The surface covered by this antibody Fv, on a TonB-dependent receptor from Campylobacterales, is made of several strands and their adjoining loops, where aromatic side chains lie among aspartates and glutamates. All structures and binding outcomes described here are computed predictions, not measurements.

Target sequence: MKSKPKTNICVIYYNKFDDSFVKSVPIENCTLNDIENVLLNVYPDEKHIQLDENGNEYLSGAYDITPEINKILFEKFGIKIDIENFSCQLEEEYE

Starting Fv: VH: QVQLVQSGAEVKKPGSSVKVSCKASGGRLFYSIFSWVRQAPGQGLEYLGEVVLRFGKPNYNKKFKGRVTITADKSTSTAYMELSSLRSEDTAVYYCARSRRKGPKSLSELAYWGQGTMVTVSS VL: DVVMTQSPLSLPVTLGQPASISCRSSQSLLDSYGDNKLNWFQQRPGQSPRRLIYKASTRASGVPDRFSGSGSGTDFTLKISRVEAEDVGVYYCMQNLEFPPTFGQGTKLEIK

Backbone model:
């Protein structure tokens, strides 16, 4: 009934020591379908999209950015994510 | 800094209901799971159920089916647990806990805990 | 429901000595991602539980490095390398692989 609120797929950086939030960086030109395909390469037997109460599609949760996911994100989007110095996650969030 | 503040202690008669609130502040709330766990005096921990804030759909331990209702209010970042048809064995401290949903099938890790709410059921 | 069994249920320890707590599950806790869905909590007298370990061996933020978790599948261990006075309390394991999450009975750690 209602259209989906605008969201971004983001890399969220957390401090490795105390897990405090550092920053959120949107992935430019990244759709929900794009991230679903990235995640299916690593976790092929899972549903990565979930519906909310209004039937809108969302990423089902936060995902740790492992070295393998980092590599795929670099190959597909040209982004470098500093997973060595930060605890990084893929998340969907409202604009 | 994540904080969970629960409503105050309650004394209830058998057959009545109790509703405990849990207000979250700090941290990122987008994928928050609010969980409810209780502990009877001198006893261990028992999981009641949970709700994922974004999706609004609760999941209940079937042991409490029909007696527990868990809801969340996204606008106030507050979860609620209501237990009905209270019995003396429901006397316990009721904790809320919070974690983030990770991946498509992750269950709560109970990363952060509220201070607890003592519910005493006596005649 | 997955049954979690802790041993010992009571653990008197001399200050400064190591402590070890065992937790067994009725089924494997290894998920499809290779993570063991086993957590450890500490509850000091009169306080709320506090997460110590998740994914069997990952220390939660702010937890001293004298606490460590190990194990895989069905058998897990929490170790405290040198027990301090503030470690007094009850320790619980919990599985979060199958709903509902379930806890062990608890292990009461005391300084003797």
């Amino acid at each position: 009934m209602k259209s989906k609120p605008k969201t971004n797929i983001c890399v969220i950086y957390y401090n490795k020591f105390d897990d405090s939030f550092v920053k959120s960086v949107p992935i430019e030109n990244c759709t929900l379908n794009d991230i679903e395909n990235v995640l299916l390469n690593v976790y092929p037997d899972e549903k990565h999209i979930q519906l909310d109460e209004n039937g809108n599609e969302y990423l089902s949760g936060a995902y740790d950015i492992t070295p393998e996911i980092n590599k795929i994100l670099f190959e597909k989007f040209g982004i470098k994510i500093d997973i060595e110095n930060f605890s990084c996650q893929l998340e969907e969030e409202y604009e | 800094q994540v904080q969970l503040v629960q409503s105050g202690a309650e004394v209830k008669k058998p057959g009545s209901s109790v509703k405990v609130s849990c207000k979250a502040s700090g941290g990122r709330l987008f994928y928050s799971i609010f969980s409810w766990v209780r502990q009877a005096p001198g006893q261990g921990l028992e999981y009641l159920g949970e709700v994922v804030l974004r999706f609004g759909k609760p999941n209940y331990n079937k042991k409490f089916k029909g007696r527990v209702t868990i809801t969340a209010d996204k606008s106030t970042s507050t979860a609620y647990m209501e237990l009905s048809s209270l019995r003396s064995e429901d006397t316990a401290v009721y904790y809320c806990a919070r974690s983030r949903r990770k991946g498509p099938k992750s269950l709560s890790e109970l990363a952060y805990w509220g201070q607890g709410t003592m519910v005493t059921v006596s005649s | 429901d997955v049954v979690m069994t802790q041993s010992p249920l009571s653990l008197p320890v001399t200050l400064g000595q190591p402590a070890s707590i065992s937790c067994r599950s009725s089924q494997s806790l290894l998920d499809s991602y290779g993570d063991n869905k086993l957590n450890w909590f500490q509850q000091r007298p009169g306080q709320s539980p506090r997460r110590l370990i998740y994914k069997a061996s990952t220390r939660a933020s702010g937890v001293p490095d004298r606490f460590s978790g190990s194990g895989s599948g069905t058998d897990f261990t929490l170790k405290i390398s040198r027990v301090e006075a503030e470690d007094v309390g009850v320790y619980y394991c919990m599985q979060n692989l199958e709903f509902p999450p379930t806890f062990g009975q608890g292990t009461k750690l005391e300084i003797k």

Binder residues are marked HC (heavy chain) or LC (light chain), and unmarked residues belong to the target. Numbering is sequential along each chain and follows no antibody scheme. Each trial modifies the baseline, meaning the best design up to that point, and is compared with it.

In trial 1, due to HC R101M in CDR-H3, the predicted interaction is reinforced. The arginine hydrogen-bonds to Gln50 and pairs its backbone with that of Ala62, whereas the methionine rests against Gly61 and bonds through its backbone to Gln89. The pose shifts, adding salt bridges from HC Arg54 to Glu92 and from HC Arg100 to Asp19, while HC Tyr31 loses its contacts with Leu59. A nonpolar side chain may suit the loop around Gly61, although the gain could also come from the wider rearrangement. This variant becomes the baseline.

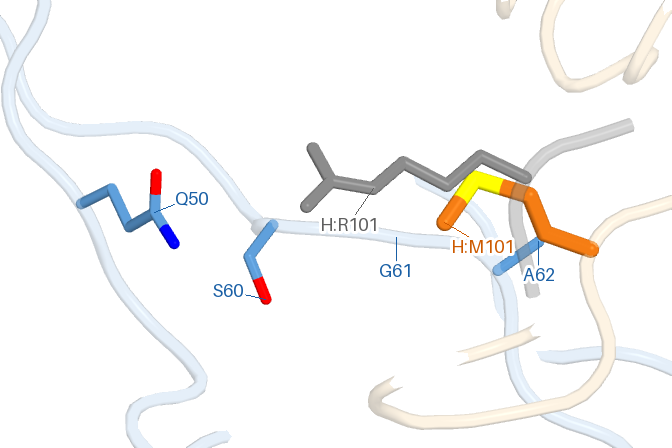
HC R101M is shown with the old side chain in gray, the new one in orange, and target residues Gln50, Ser60, Gly61 and Ala62 in blue. Each close-up shows one of several predicted models, with close polar atoms joined by dashes; some don't hold up in repeat predictions, and the text doesn't count them.

Given HC R100K in CDR-H3, the trial 2 variant is expected to roughly equal the baseline in binding the target. The arginine lies against Tyr14 and Gln89, hydrogen-bonds to Gln89 and forms a salt bridge with Asp19. Lysine hydrogen-bonds to both Tyr14 and Gln89 and pairs with Glu91 instead. With two carboxylates within reach, either basic side chain can apparently find a partner. The baseline keeps arginine.

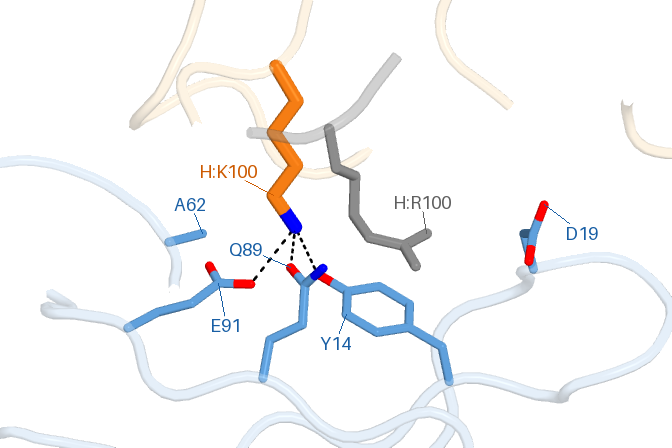
HC R100K is shown with target residues Tyr14, Asp19, Gln89 and Glu91.

Carrying HC K105Y in CDR-H3, the binder in trial 3 is predicted to attach less firmly. Both side chains lie against Glu46, but only lysine can form a salt bridge with it. The bridge between HC Arg54 and Glu92 also disappears. Charge pairing therefore seems to contribute something here that surface contact alone does not, and lysine is retained.

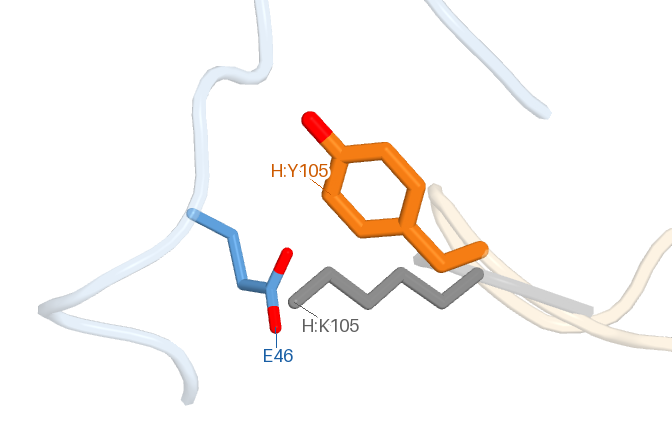
HC K105Y is shown beside target residue Glu46.

Trial 4 makes LC S61T in CDR-L2: predicted binding holds about steady versus the baseline. The serine hydrogen-bonds to the backbone of Lys16, while threonine, with its extra methyl group, leans on Phe17. One small contact appears to replace another of similar worth, and the substitution is not carried forward.

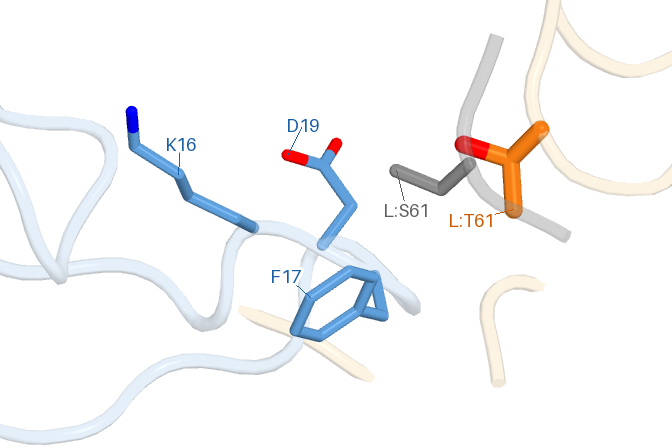
LC S61T is shown with target residues Lys16, Phe17 and Asp19.

In trial 5, owing to HC G103I in CDR-H3, the modelled interaction is strengthened. Glycine offers only a backbone-to-backbone hydrogen bond with Ala62. Isoleucine preserves that bond and adds a branched nonpolar side chain that fits against Glu46, Ser60, Gly61 and Tyr63. The pose moves, bringing HC Phe30 onto Tyr58 and Glu92 but breaking the salt bridges from HC Arg54 to Glu92 and from HC Arg100 to Asp19. Filling the space that glycine leaves empty plausibly outweighs those losses. The baseline now carries HC R101M + G103I.

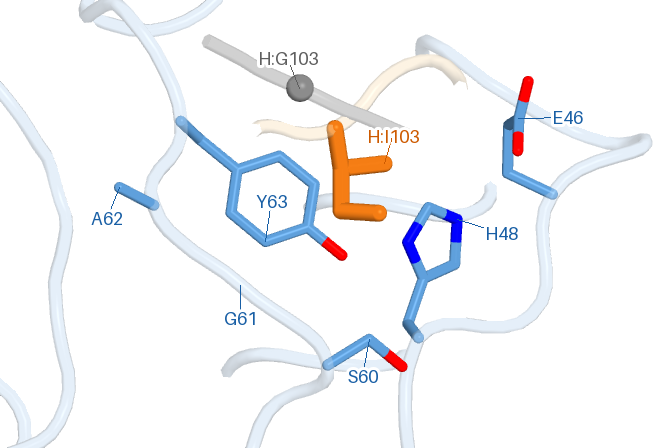
HC G103I is shown with target residues Glu46, Ser60, Gly61, Ala62 and Tyr63.

Given HC R28Q + F30I, both in CDR-H1, the trial 6 variant is expected to surpass the baseline in binding. HC Arg28 lies across Ile12, Tyr14 and Phe21, hydrogen-bonds to Tyr14 and forms salt bridges with Glu91 and Glu93. Glutamine gives up Tyr14 and the salt bridges, but stays on Ile12 and Phe21 and both touches and hydrogen-bonds to Glu93. HC Phe30 spans Tyr58, Glu92, Glu93 and Tyr94, whereas isoleucine meets only Tyr94.

Because direct contacts shrink at both positions, they do not readily explain the gain. New hydrogen bonds elsewhere, from HC Gln1 to the Asp18 backbone and from HC Arg54 to the Glu92 backbone, may contribute. Neither substitution can be credited separately, and both enter the baseline.

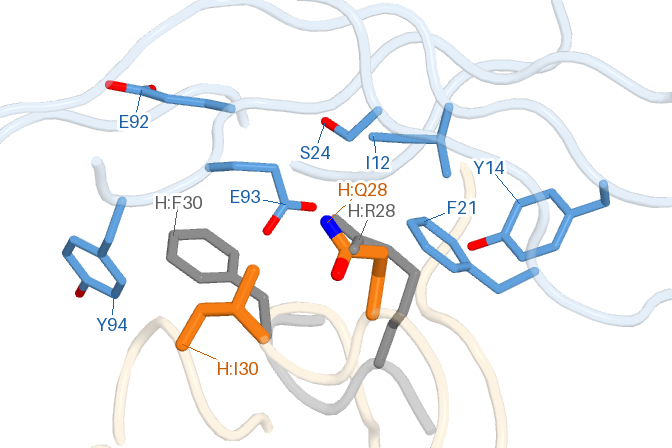
HC R28Q + F30I is shown with target residues Ile12, Tyr14, Phe21, Glu92, Glu93 and Tyr94.

Carrying HC I103S, the binder in trial 7 is predicted to attach far less firmly. Serine keeps the backbone bond with Ala62 but loses the isoleucine's contacts with Glu46, Ser60, Gly61 and Tyr63. The pose changes, and HC Ile30 comes away from Tyr94. Since glycine and serine both make the backbone bond and both rank below isoleucine, nonpolar bulk is the likely advantage at this position. Isoleucine stays.

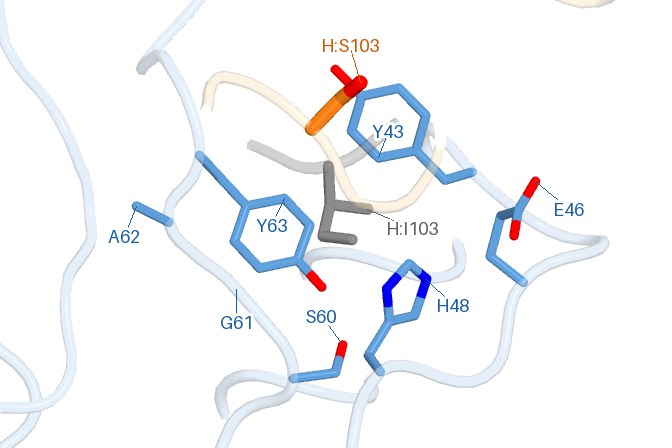
HC I103S is shown with target residues Glu46, Ser60, Gly61, Ala62 and Tyr63.

Trial 8 makes HC P104F in CDR-H3: computed binding deteriorates sharply versus the baseline. Proline sits against Tyr43 and Glu46, and phenylalanine keeps both while also reaching Tyr63, so the local contacts do not account for the drop. Proline restricts backbone rotation and may hold the loop in a shape that seats the rest of the Fv. Consistent with this, HC Gln28 loses Ile12 and HC Arg54 loses Tyr94. The baseline keeps proline.

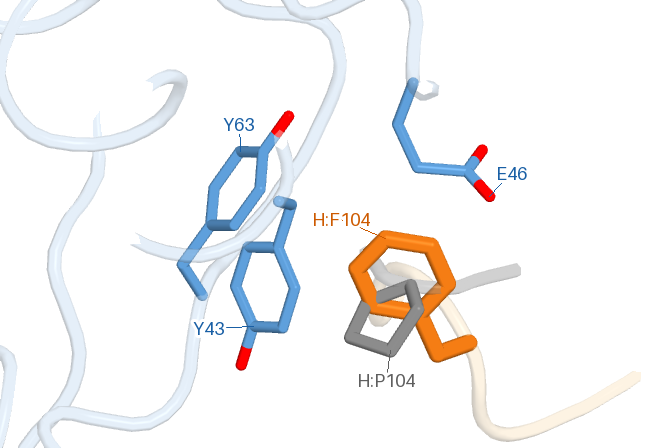
HC P104F is shown with target residues Tyr43, Glu46 and Tyr63.

In trial 9, due to HC F55R in CDR-H2, the predicted interaction is severely undermined. The phenylalanine covers Gln50, Leu51, Asp52, Tyr58 and Ser60, and its backbone hydrogen-bonds with that of Glu53. Arginine only grazes Gln50, Leu51 and Tyr58 and lacks the backbone bond. The neighbouring HC Arg54 gains a salt bridge with Glu92 but loses its bond to that residue's backbone and its contact with Tyr94. Despite the nearby acids, this patch seems to favor a flat hydrophobic ring over a positive charge, and the substitution is dropped.

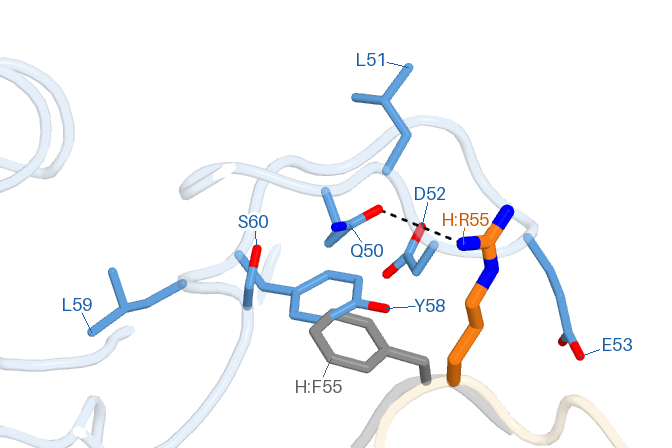
HC F55R is shown with target residues Gln50, Leu51, Asp52, Glu53, Tyr58 and Ser60.

Given HC Q28V, the trial 10 variant is expected to fall far short of the baseline in binding. Glutamine reaches Ile12, Phe21 and Glu93, with a hydrogen bond to the last, while valine retains only Phe21. HC Gln1 also loses its bond to Asp18. Arginine and glutamine share length and a hydrogen-bond donor at the tip, and valine's lack of both probably leaves it unable to span this partly nonpolar, partly acidic patch. Glutamine is retained.

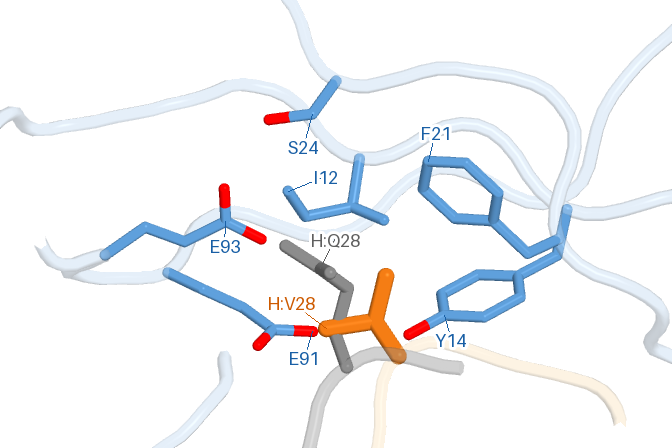
HC Q28V is shown with target residues Ile12, Tyr14, Phe21 and Glu93.

Carrying HC P104L, the binder in trial 11 is predicted to hold the target much less firmly. The variant cannot be placed reliably on the target, so what becomes of the proline's contacts with Tyr43 and Glu46 is unknown. With an aliphatic and an aromatic replacement both faring poorly, proline's compact, constrained ring appears to matter more than hydrophobicity. The baseline is unchanged.

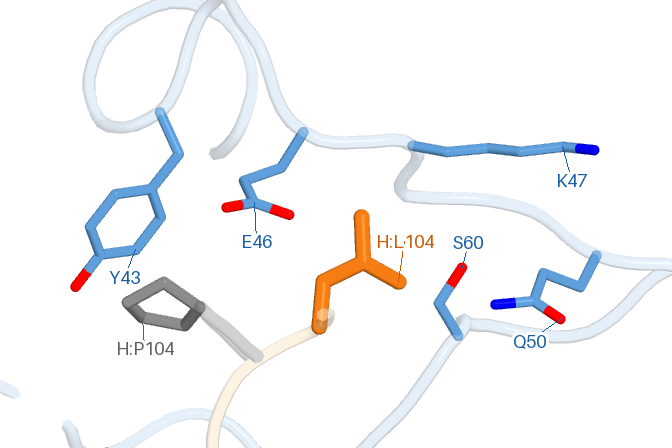
HC P104L is laid onto the baseline pose, with target residues Tyr43, Glu46, Lys47, Gln50 and Ser60.

Trial 12 makes HC I30N: predicted binding falls steeply versus the baseline. Isoleucine rests on Tyr94, whereas asparagine makes only glancing contact with Glu92, Glu93 and Tyr94. HC Tyr31 also leaves Glu92, and the framework residue HC Lys74 loses a salt bridge with Asp52. Both phenylalanine and isoleucine engage Tyr94 from this position, which suggests that its ring is better served by a nonpolar partner than by a small amide. Isoleucine remains in place.

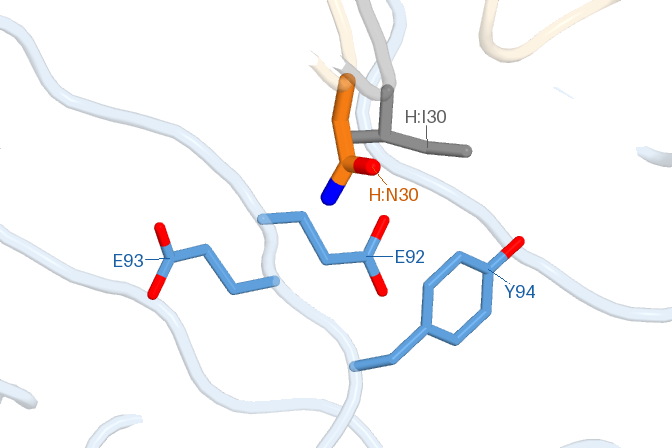
HC I30N is shown with target residues Glu92, Glu93 and Tyr94.

In trial 13, as a result of HC F55K, the modelled interaction is greatly weakened. Lysine merely brushes Gln50 and Tyr58, giving up the phenylalanine's broad coverage and its backbone bond with Glu53. HC Arg54 again loses its hold on Tyr94 and the Glu92 backbone. The resemblance to the arginine variant suggests that the ring both fills its own patch and helps position its neighbour, which these flexible, charged side chains do not. Phenylalanine is kept.

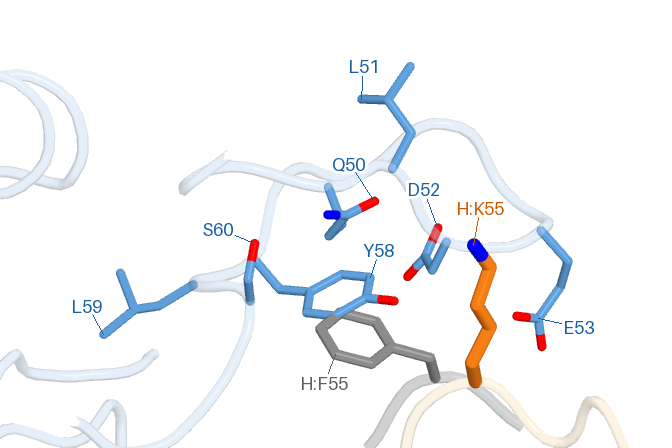
HC F55K is shown with target residues Gln50, Leu51, Asp52, Glu53, Tyr58 and Ser60.

Given HC R54Y in CDR-H2, the trial 14 variant is expected to bind far more weakly than the baseline. Arginine lies against Tyr58 and Tyr94 and hydrogen-bonds to the Glu92 backbone. Tyrosine touches and hydrogen-bonds to Tyr94 alone. Although HC Ile30 picks up Tyr58, HC Gln28 loses Ile12 and Phe21, and HC Phe55 loses Ser60. The long arginine side chain seems to link parts of the target that a rigid ring cannot reach together, and it stays in the baseline.

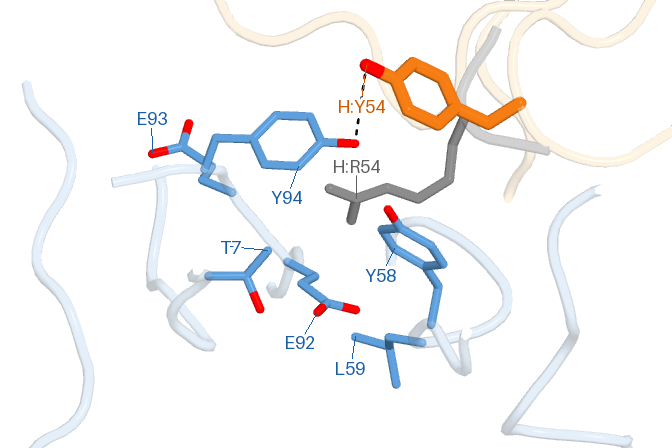
HC R54Y is shown with target residues Tyr58, Glu92, Glu93 and Tyr94.

Carrying HC Y31S in CDR-H1, the binder in trial 15 is predicted to attach far less firmly. Tyrosine extends over Leu59, Ser60, Gly61, Glu91 and Glu92 and hydrogen-bonds to the Leu59 backbone. Serine scarcely reaches Gly61, Ala62 and Glu91. It still has a hydroxyl, but is probably too short to make the same bond or fill the space left by the ring. The substitution is not adopted.

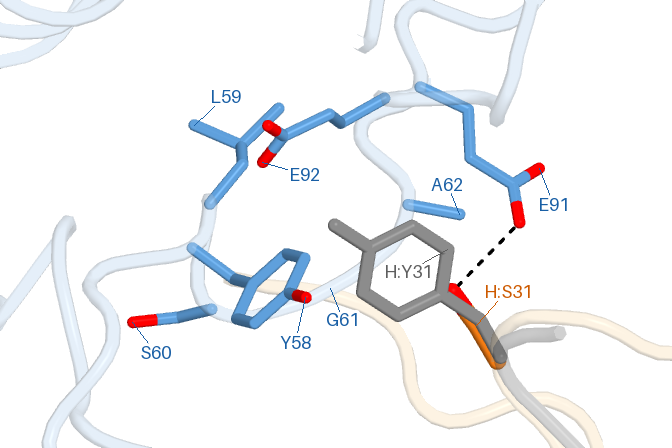
HC Y31S is shown with target residues Leu59, Ser60, Gly61, Ala62, Glu91 and Glu92.

The best design overall is the trial 6 variant, which carries HC R28Q + F30I + R101M + G103I with an unchanged LC. Its predicted binding is far better than that of the starting Fv, and its interface is modelled with confidence.

Final Fv: VH: QVQLVQSGAEVKKPGSSVKVSCKASGGQLIYSIFSWVRQAPGQGLEYLGEVVLRFGKPNYNKKFKGRVTITADKSTSTAYMELSSLRSEDTAVYYCARSRMKIPKSLSELAYWGQGTMVTVSS VL: DVVMTQSPLSLPVTLGQPASISCRSSQSLLDSYGDNKLNWFQQRPGQSPRRLIYKASTRASGVPDRFSGSGSGTDFTLKISRVEAEDVGVYYCMQNLEFPPTFGQGTKLEIK

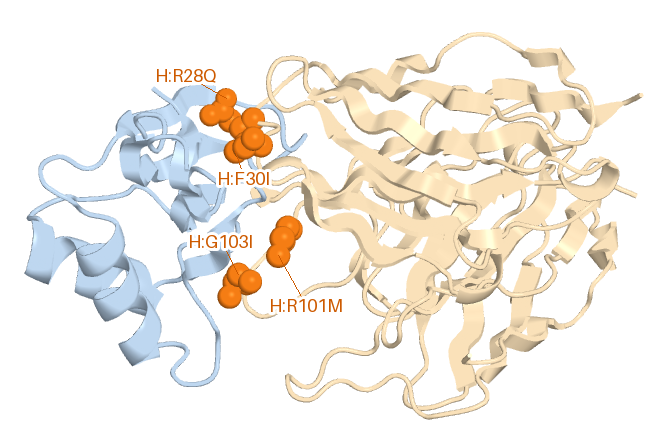
The whole final complex is shown with the target in pale blue, the binder in pale orange, and the side chains that differ from the start as orange spheres.

Against this target, the predictions favor an interface carried by the HC loops, with well-fitted nonpolar and aromatic side chains despite the acidic surface. In CDR-H1 they favor a long hydrogen-bond donor such as HC Gln28 across Ile12, Phe21 and Glu93, a nonpolar residue such as HC Ile30 on Tyr94, and the hydroxyl-bearing ring of HC Tyr31 along Leu59 to Gly61. In CDR-H2 they favor the reach of HC Arg54 against Tyr58 and Tyr94, and the flat ring of HC Phe55 over Gln50 to Asp52 and Tyr58. In CDR-H3 they prefer HC Met101 to arginine, along with nonpolar bulk at HC Ile103, the constraint of HC Pro104 and backbone pairing with Ala62. Lysine is preferred to tyrosine at HC position 105, although its salt bridge with Glu46 is not among the final contacts.

The conservative substitutions at HC Arg100 and LC Ser61 are about neutral in the baseline where they are tested. The predictions disfavor shrinking the side chains at HC positions 28, 31 and 103, placing a small polar residue at HC position 30, exchanging HC Arg54 for tyrosine, or replacing HC Pro104 with a larger hydrophobic residue. They also disfavor trading the ring of HC Phe55 for a positive charge, even with target carboxylates close by.